# Side-chain swaps in a minibinder against a Motiliproteus sel1 repeat protein

The target is a sel1 repeat family protein from Motiliproteus.

Target sequence: MRNAITSLWLGLVLALGSPLGFGQTPDSLSETDMALGYYKPLAEQGGAYAQLTIGEIYMEGAGVKQDLVEAYAWFAVASAQGVDEATAIMEHVYTKLDEAEREQARALAEQYIEHYSAP

Starting binder sequence: QSEREIAEYIDRIGYLIAKAMKRAKKKGIKMSREDKIKLYGIFPGKTFKSNEEALAYALEVVDKLPPEVKEIFLEELAKLQ

The predicted pose of the binder on its target:
């Protein structure tokens, strides 16, 4: 049985220089790294509001390079799962993409809906 | 109350915590690194029997924040109601 929340939290601690089995978080971990470490695996497990949160991180580019295509895809899977807030934001982001990016965003959204929707 | 319903509720709490963190940052309010770690790790390894139990736990974490920051978090969590 996969324990995604525990695995994520443990993975965050280990990946960020935790003193293996000693439980300390590295001082260099950015706030965005903390947020991604917590929300991204939840989003990948089908947490619709975690998907919305990750989409907002990429849309704003706070601590990561802004990536509207990635943001669109996360909003699309949250929207497909019934989070109405994601639908409005998704449409707004779409208006900011050029035609090549729109094609990429639609393809990625279809992929994310297939892989990251809750079972 | 089903585990799925509780997980969805916890998911919503996590989102509201993220919104509160963003609001605090926009206002220039500094939070300690320890507090940020606690907030971004609020639920790992926890299980709850109800939405009320999950919310009570989140409120206990928020209650320990400095007063200026705490109010922002309480305002966001109030949206669950």
């Amino acid at each position: 049985m996969r324990n995604a929340i525990t695995s994520l939290w443990l993975g965050l601690v280990l990946a960020l220089g935790s003193p293996l089995g000693f439980g300390q978080t590295p001082d260099s971990l950015s706030e965005t790294d903390m947020a991604l470490g917590y929300y991204k695996p939840l989003a990948e497990q089908g947490g619709a509001y975690a998907q919305l949160t990750i989409g907002e991180i990429y849309m704003e580019g706070a601590g990561v390079k802004q990536d509207l295509v990635e943001a669109y895809a996360w909003f699309a899977v949250a929207s497909a799962q019934g989070v109405d807030e994601a639908t409005a934001i998704m449409e707004h982001v779409y208006t900011k993409l050029d035609e090549a990016e729109r094609e990429q965003a639609r393809a990625l959204a279809e992929q994310y809906i297939e892989h990251y929707s809750a079972p | 109350q089903s585990e799925r319903e509780i997980a969805e509720y916890i998911d919503r709490i996590g989102y509201l915590i993220a919104k509160a963190m963003k609001r605090a940052k926009k206002k220039g309010i500094k939070m300690s690194r320890e507090d940020k770690i606690k907030l971004y790790g609020i639920f790992p390894g926890k299980t709850f029997k109800s939405n009320e139990e999950a919310l009570a736990y989140a409120l206990e974490v928020v209650d320990k924040l400095p007063p200026e920051v705490k109010e922002i978090f309480l305002e966001e969590l109030a949206k669950l109601q």

All structures and binding outcomes here are computed, and none is measured.

## R to N at position 12

Introduce R to N at position 12 and what you get is a large decline in predicted binding. In the binder's first helix, R12 lies against target Y49. The variant cannot be placed reliably on the target, but asparagine is plausibly too short to cover that ring. The starting design remains the incumbent, meaning the best design so far and the base for the next variant.

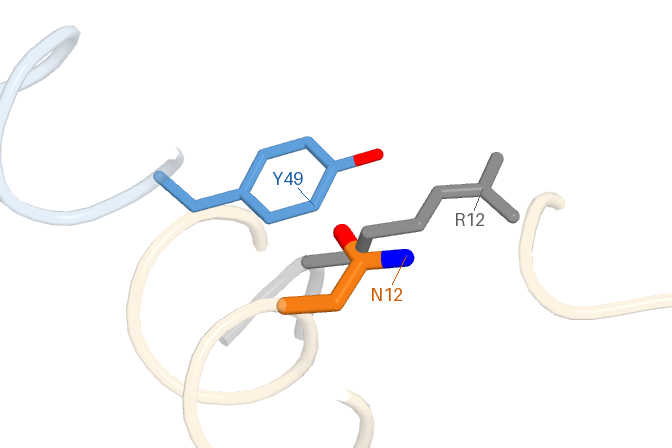
R to N at position 12 beside target Y49, with the old side chain gray, the new one orange and the target blue. Each close-up shows one of several predicted models, with close polar atoms joined by dashes; a bond that most other predictions lack is treated as absent in the text.

## Y to K at position 40

Carrying Y to K at position 40, the binder forms a far weaker predicted interaction than the incumbent does. Binder Y40, in the second helix, nestles among target E31, M34, A35 and Y39 and hydrogen-bonds to E31. Lysine might pair with that glutamate, but no dependable bound structure emerges, suggesting that the broad ring matters more. Tyrosine stays.

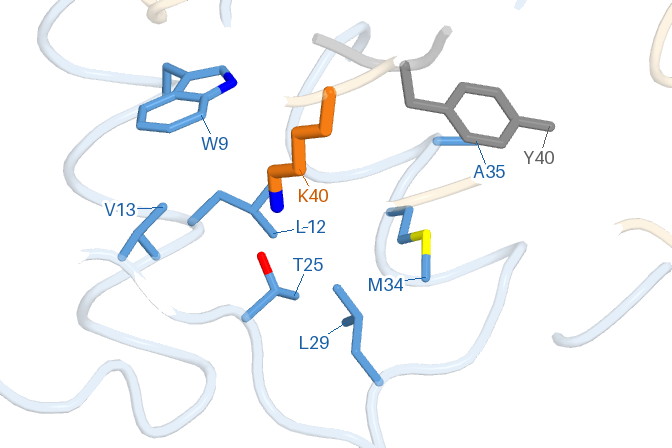
Y to K at position 40, overlaid on the earlier pose, with target residues including L29, M34 and A35.

## Y to E at position 40

The short version for Y to E at position 40: likely much worse binding. The variant's placement is uncertain, so the explanation is an inference. Glutamate gives up the ring's packing and would bring a negative charge toward target E31. The incumbent is unchanged.

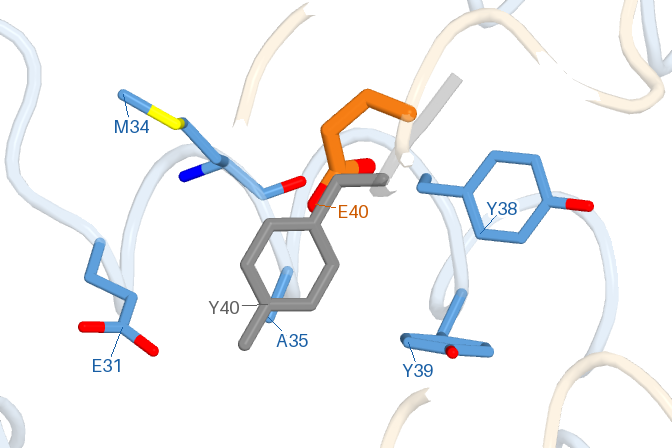
Y to E at position 40, overlaid on the earlier pose, with target E31, M34, A35, Y38 and Y39.

## G to M at position 41

Versus the incumbent, the variant with G to M at position 41 is predicted to be the weaker binder. Binder G41 sits in a loop and only grazes target W9 and Y38. With methionine there is no convincing docked arrangement, perhaps because a long side chain crowds this edge of the interface. The swap is dropped.

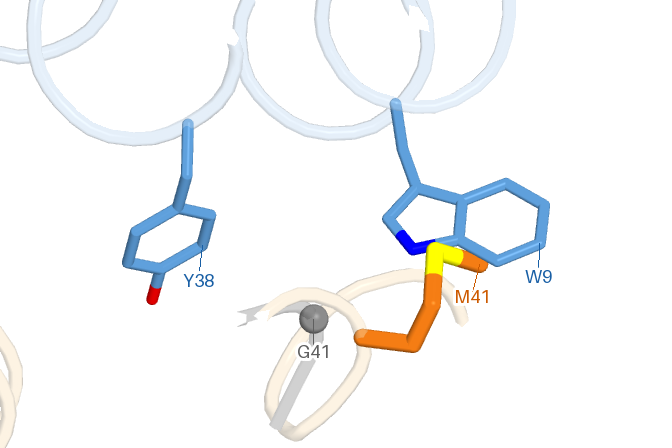
G to M at position 41, overlaid on the earlier pose, near target W9 and Y38.

## G to S at position 41

For G to S at position 41, the computed verdict is an improved binder. Binder S41 brushes target Y38 and no longer reaches W9, while binder K22 loses its packing against target E60. These contacts do not explain the gain, though serine may restrain the loop without adding much bulk. This variant becomes the incumbent.

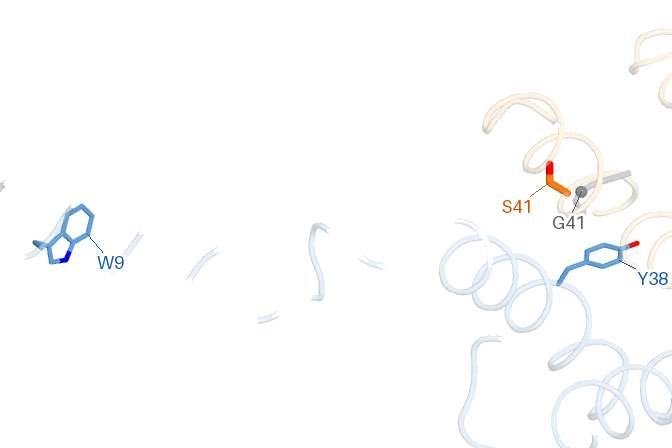
G to S at position 41, near target W9 and Y38.

## R to Q at position 4, G to Q at position 14, Y to L at position 40

R to Q at position 4, G to Q at position 14 and Y to L at position 40: expected to be a far poorer binder than the incumbent. Beforehand, binder R4 hydrogen-bonds to the backbone of target P119, the binder's G14 backbone bonds to target Y39, and binder Y40 covers the patch around target M34. The variant has no trustworthy pose. Losing the ring is a reasonable suspect, but the swaps cannot be separated, and none is kept.

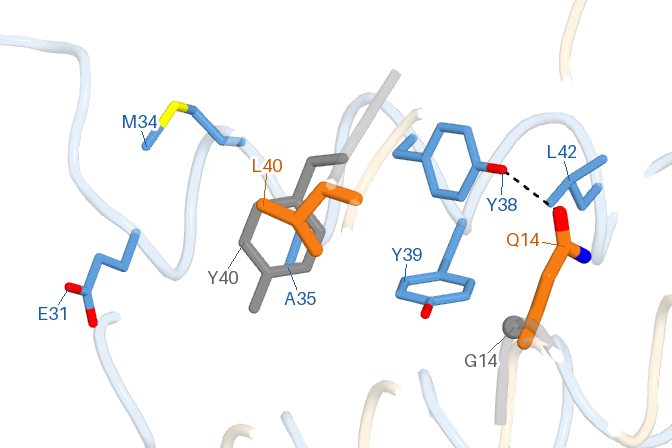
Y to L at position 40 and G to Q at position 14, with target E31, M34, A35, Y38, Y39 and L42.

## R to F at position 33

Introduce R to F at position 33 and predicted binding declines. In the binder's second helix, both side chains rest against target M34, so that contact does not account for the difference. Arginine can also donate hydrogen bonds, as it does to the backbone around target D27 in the starting design, and losing that option may matter. Arginine is retained.

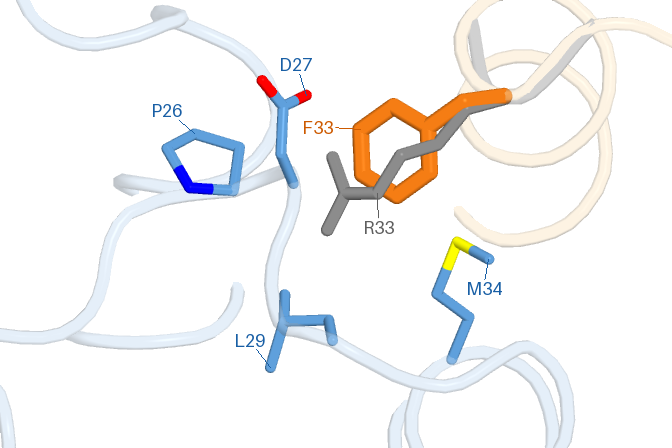
R to F at position 33, with the old binder overlaid on the new pose, near target P26, D27, L29 and M34.

## Y to K at position 40, alongside S41

Carrying Y to K at position 40, now alongside S41, the binder forms a far weaker modelled interaction than the incumbent does. Binder Y40 still lies against target E31, M34, A35 and Y39 before the swap, and lysine again leaves the complex poorly defined. The neighbouring serine apparently cannot compensate for the missing ring. The incumbent stands.

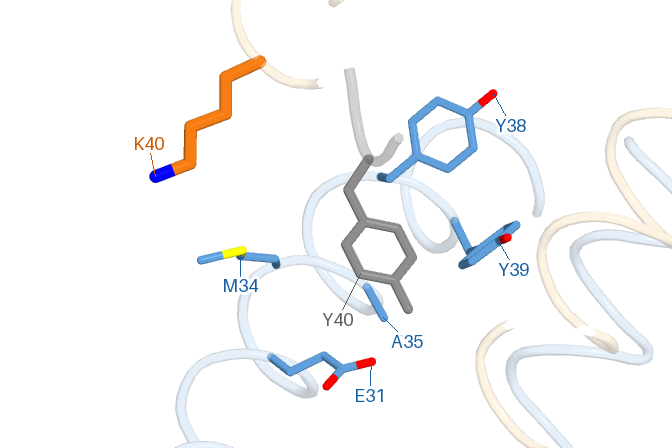
Y to K at position 40, overlaid on the earlier pose, with target E31, M34, A35, Y38 and Y39.

## R to Q at position 4, M to L at position 21

The short version for R to Q at position 4 with M to L at position 21: worse predicted binding. Binder Q4 loses the hydrogen bond to the backbone of target P119 and finds no lasting partner. Binder L21 skims target E31, as methionine does, and binder R33 gains a bond to the backbone of target D27. The lost P119 bond is the most visible candidate, though neither swap is tested alone. Both are discarded.

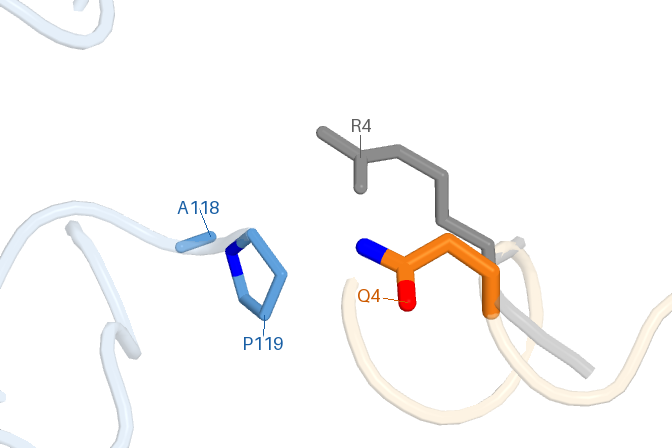
R to Q at position 4, beside target A118 and P119.

## R to E at position 4, G to A at position 14, I to F at position 37

Versus the incumbent, the variant with R to E at position 4, G to A at position 14 and I to F at position 37 is predicted to be much the weaker binder. It does add packing: binder A14 meets target Y38 and Y39, and binder F37 reaches target L10 and L14 as well as M34. However, hydrogen bonds disappear between binder position 4 and target P119, and between the binder's A18 backbone and target Y39. More contact need not mean a better design. The incumbent holds.

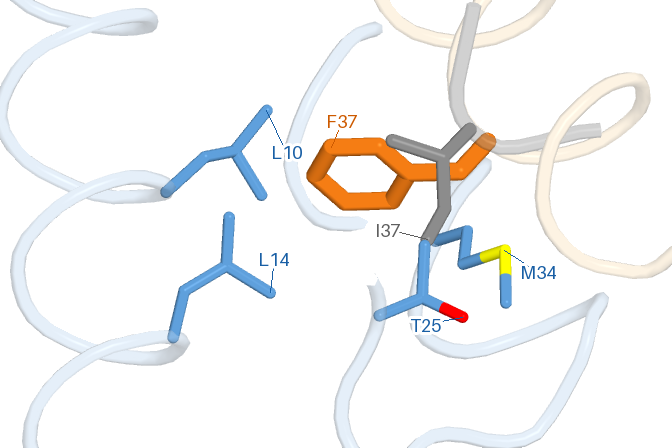
I to F at position 37, with the old binder overlaid on the new pose, near target L10, L14, T25 and M34.

## M to K at position 21, S to L at position 41

For M to K at position 21 with S to L at position 41, the computed verdict is a severely impaired binder. Binder M21 and S41 make only glancing contact with target E31 and Y38, respectively, yet the variant has no reliable placement. Trouble from leucine's bulk would fit the methionine result at position 41, although the new lysine may contribute. Neither swap is kept.

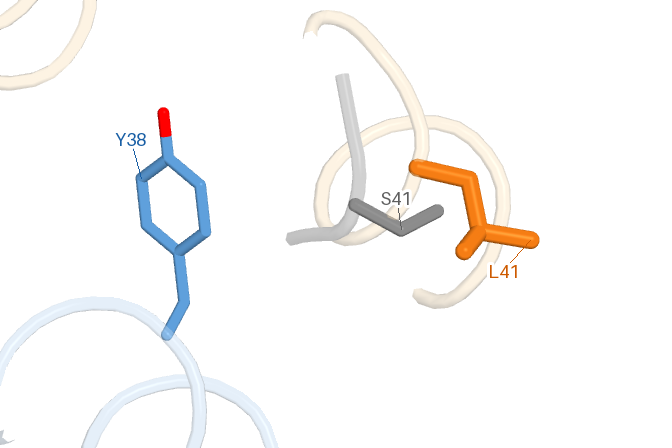
S to L at position 41, overlaid on the earlier pose, beside target Y38.

## D to W at position 11

D to W at position 11: expected to be a far poorer binder than the incumbent. Binder D11, in the first helix, sits against target G47 and Y49 and hydrogen-bonds to the backbone of A48, Y49 and A50. Those residues begin a target helix, where exposed backbone NH groups suit a small, negative side chain. Tryptophan cannot cap a helix this way, which may be why no credible complex emerges. Aspartate stays.

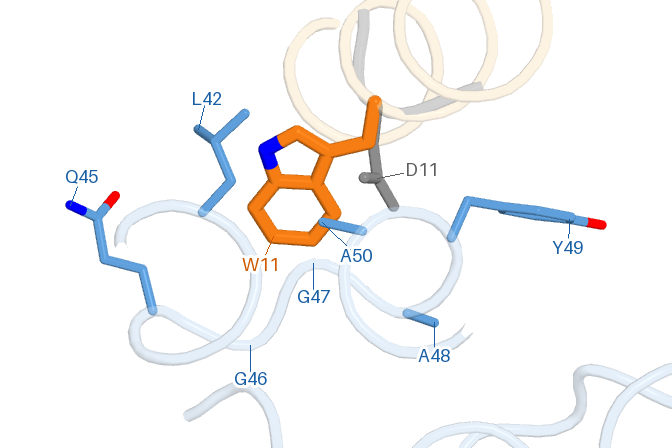
D to W at position 11, overlaid on the earlier pose, with target residues including G47, A48, Y49 and A50.

## I to V at position 17, K to L at position 36

Introduce I to V at position 17 and K to L at position 36, and what you get is a decline in predicted binding. Binder position 17 stays at the fringe of target Y39. Binder L36 touches target E31 and M34 but cannot reproduce lysine's salt bridge to E31. Although binder K25 gains contact with that glutamate, binder Y40 loses both its packing and its hydrogen bond there, and binder I37 leaves target M34. The salt bridge may help seat the second helix. Both swaps are dropped.

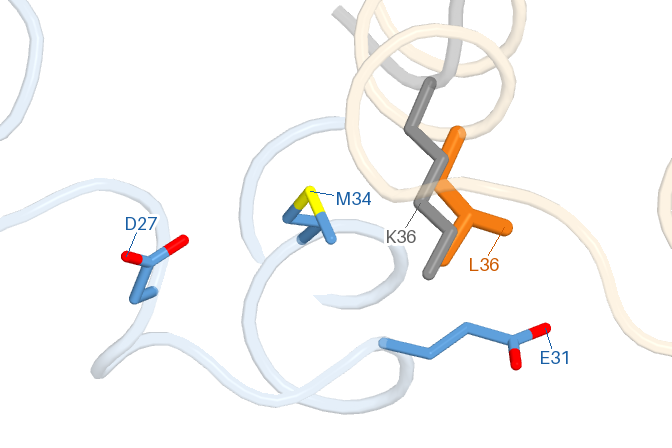
K to L at position 36, with target D27, E31 and M34.

## G to N at position 14

Carrying G to N at position 14, the binder forms a stronger predicted interaction than the incumbent does. Binder N14 keeps the backbone hydrogen bond to target Y39, lies against both Y38 and Y39, and adds a hydrogen bond to Y38. A compact amide seems well suited to these tyrosines, apparently outweighing the loss of the bond between the binder's A18 backbone and target Y39. This variant is the new incumbent.

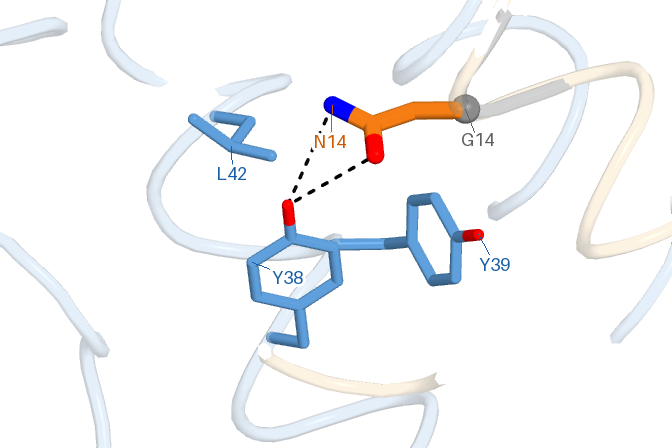
G to N at position 14, with the old binder overlaid on the new pose, near target Y38, Y39 and L42.

## E to P at position 3, R to K at position 4, Y to F at position 40

The short version for E to P at position 3, R to K at position 4 and Y to F at position 40: worse modelled binding. Binder position 3 has no persistent target contact either way, and binder K4 only brushes target P119, without arginine's hydrogen bond. Binder F40 preserves the ring's packing and adds target Y38, but lacks the hydroxyl that bonds to E31. The cost cannot be assigned to one swap, and the incumbent remains.

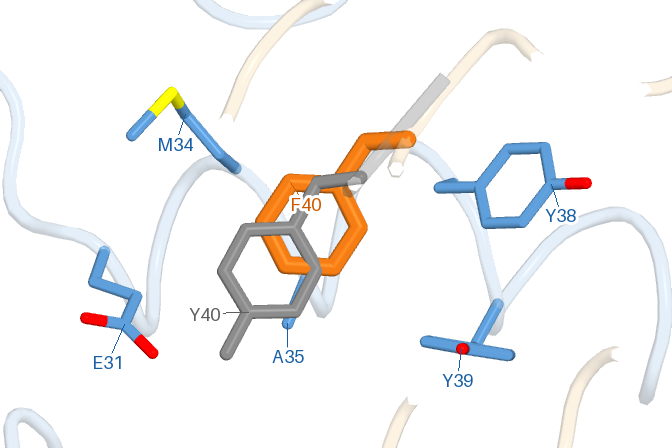
Y to F at position 40, with target E31, M34, A35, Y38 and Y39.

## K to R at position 25, K to E at position 27

Versus the incumbent, the variant with K to R at position 25 and K to E at position 27 is predicted to be the stronger binder. Both positions lie in the binder's first helix. Where K25 hardly reaches target E31, R25 forms a salt bridge, while position 27 has no steady partner on the target before or after. The binder also shifts, restoring its A18 backbone bond to target Y39. The salt bridge is a plausible cause, but an indirect effect of binder E27 cannot be excluded. Both swaps are carried forward.

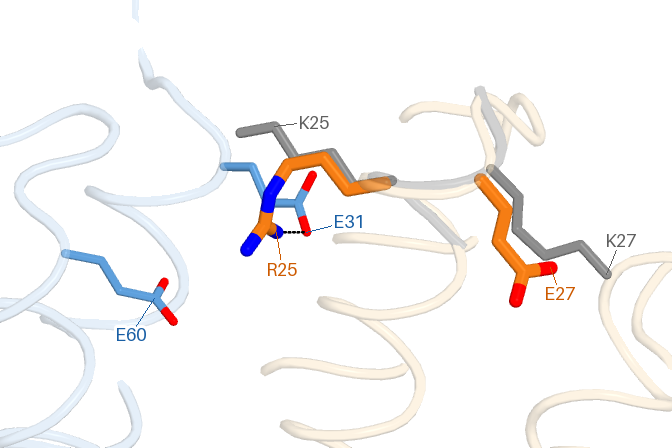
K to R at position 25 and K to E at position 27, with the old binder overlaid on the new pose, and target E31 and E60.

## Y to F at position 40, P to K at position 44, E to K at position 71

For Y to F at position 40, P to K at position 44 and E to K at position 71, the computed verdict is an improved binder. Binder F40 loses the hydrogen bond but still covers target E31, M34, A35 and Y39. In the binder's loop, P44 rests on target T6 and Y38, whereas K44 merely grazes Y38. Position 71, in the fourth helix, stays out of the interface.

Elsewhere, binder M21 settles against target E31, binder R25 gains a salt bridge to target E60, and the binder's F43 backbone bonds to target Y38. Binder K36 loses its packing against E31. No single swap earns the credit, but the hydroxyl at position 40 appears dispensable in this setting. All three swaps enter the incumbent.

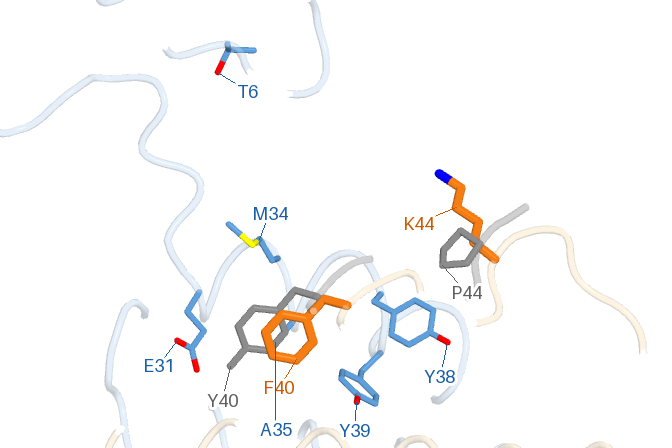
Y to F at position 40 and P to K at position 44, with target T6, E31, M34, A35, Y38 and Y39.

## K to E at position 36

K to E at position 36: expected to be a far poorer binder than the incumbent. Binder K36 forms a salt bridge with target E31 and leans on M34, whereas E36 puts a negative charge close to that same glutamate. The pose moves, breaking the contacts of binder A18, M21 and R25 with target Y39, E31 and E60: a backbone hydrogen bond, a packing contact and a salt bridge, respectively. Charge repulsion is the likely trigger. Lysine stays.

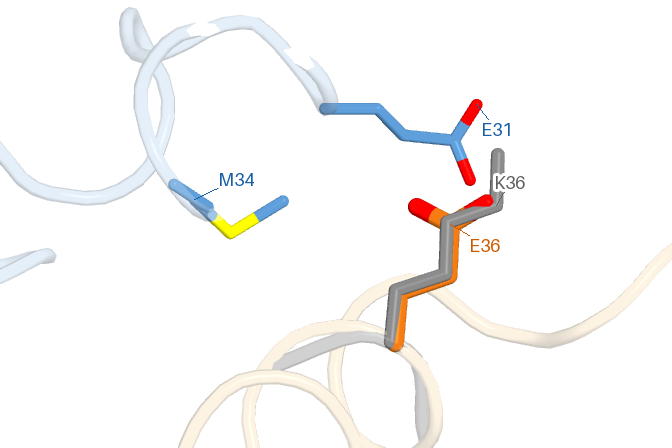
K to E at position 36, with the old binder overlaid on the new pose, near target E31 and M34.

## The overall best design

The best design carries G to N at position 14, K to R at position 25, K to E at position 27, Y to F at position 40, G to S at position 41, P to K at position 44 and E to K at position 71. Its predicted binding is far better than that of the start, and its interface is modelled with confidence.

Final binder sequence: QSEREIAEYIDRINYLIAKAMKRARKEGIKMSREDKIKLFSIFKGKTFKSNEEALAYALEVVDKLPPEVKKIFLEELAKLQ

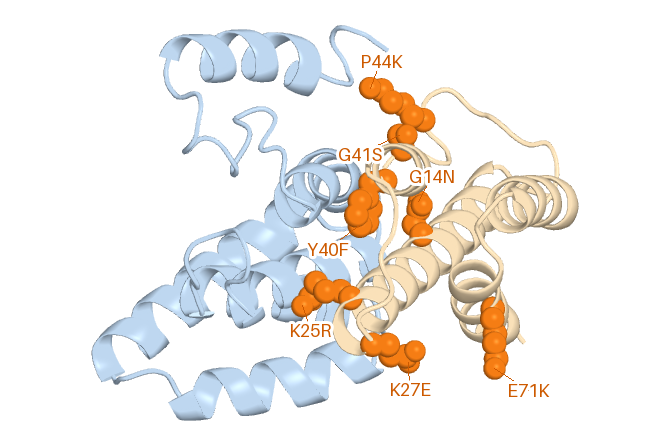
The whole final complex, with the target pale blue, the binder pale orange and the side chains that differ from the start as orange spheres.

## What this target wants from a binder

Along the binder's first helix, the predictions favor aspartate at position 11 to cap the target helix beginning at A48, arginine at 12 against target Y49, and asparagine at 14 beside target Y38 and Y39. Binder Y15 and A18 add packing, though neither is varied. At position 40 they favor an aromatic ring, tyrosine or phenylalanine depending on the accompanying swaps, followed by a small serine at 41.

They also favor positive side chains facing the target's acids: binder K36 with target E31, binder R25 with target E60, and binder R33 with target D27. Binder R4 seems worth keeping, since every variant that replaces it fares worse, although always in company with other swaps.

The predictions argue against a charge in place of the ring at position 40, an acid at 36, a bulky residue at 11 or 41, and a short amide at 12. They also caution against gaining hydrophobic contact at the expense of an existing hydrogen bond or salt bridge.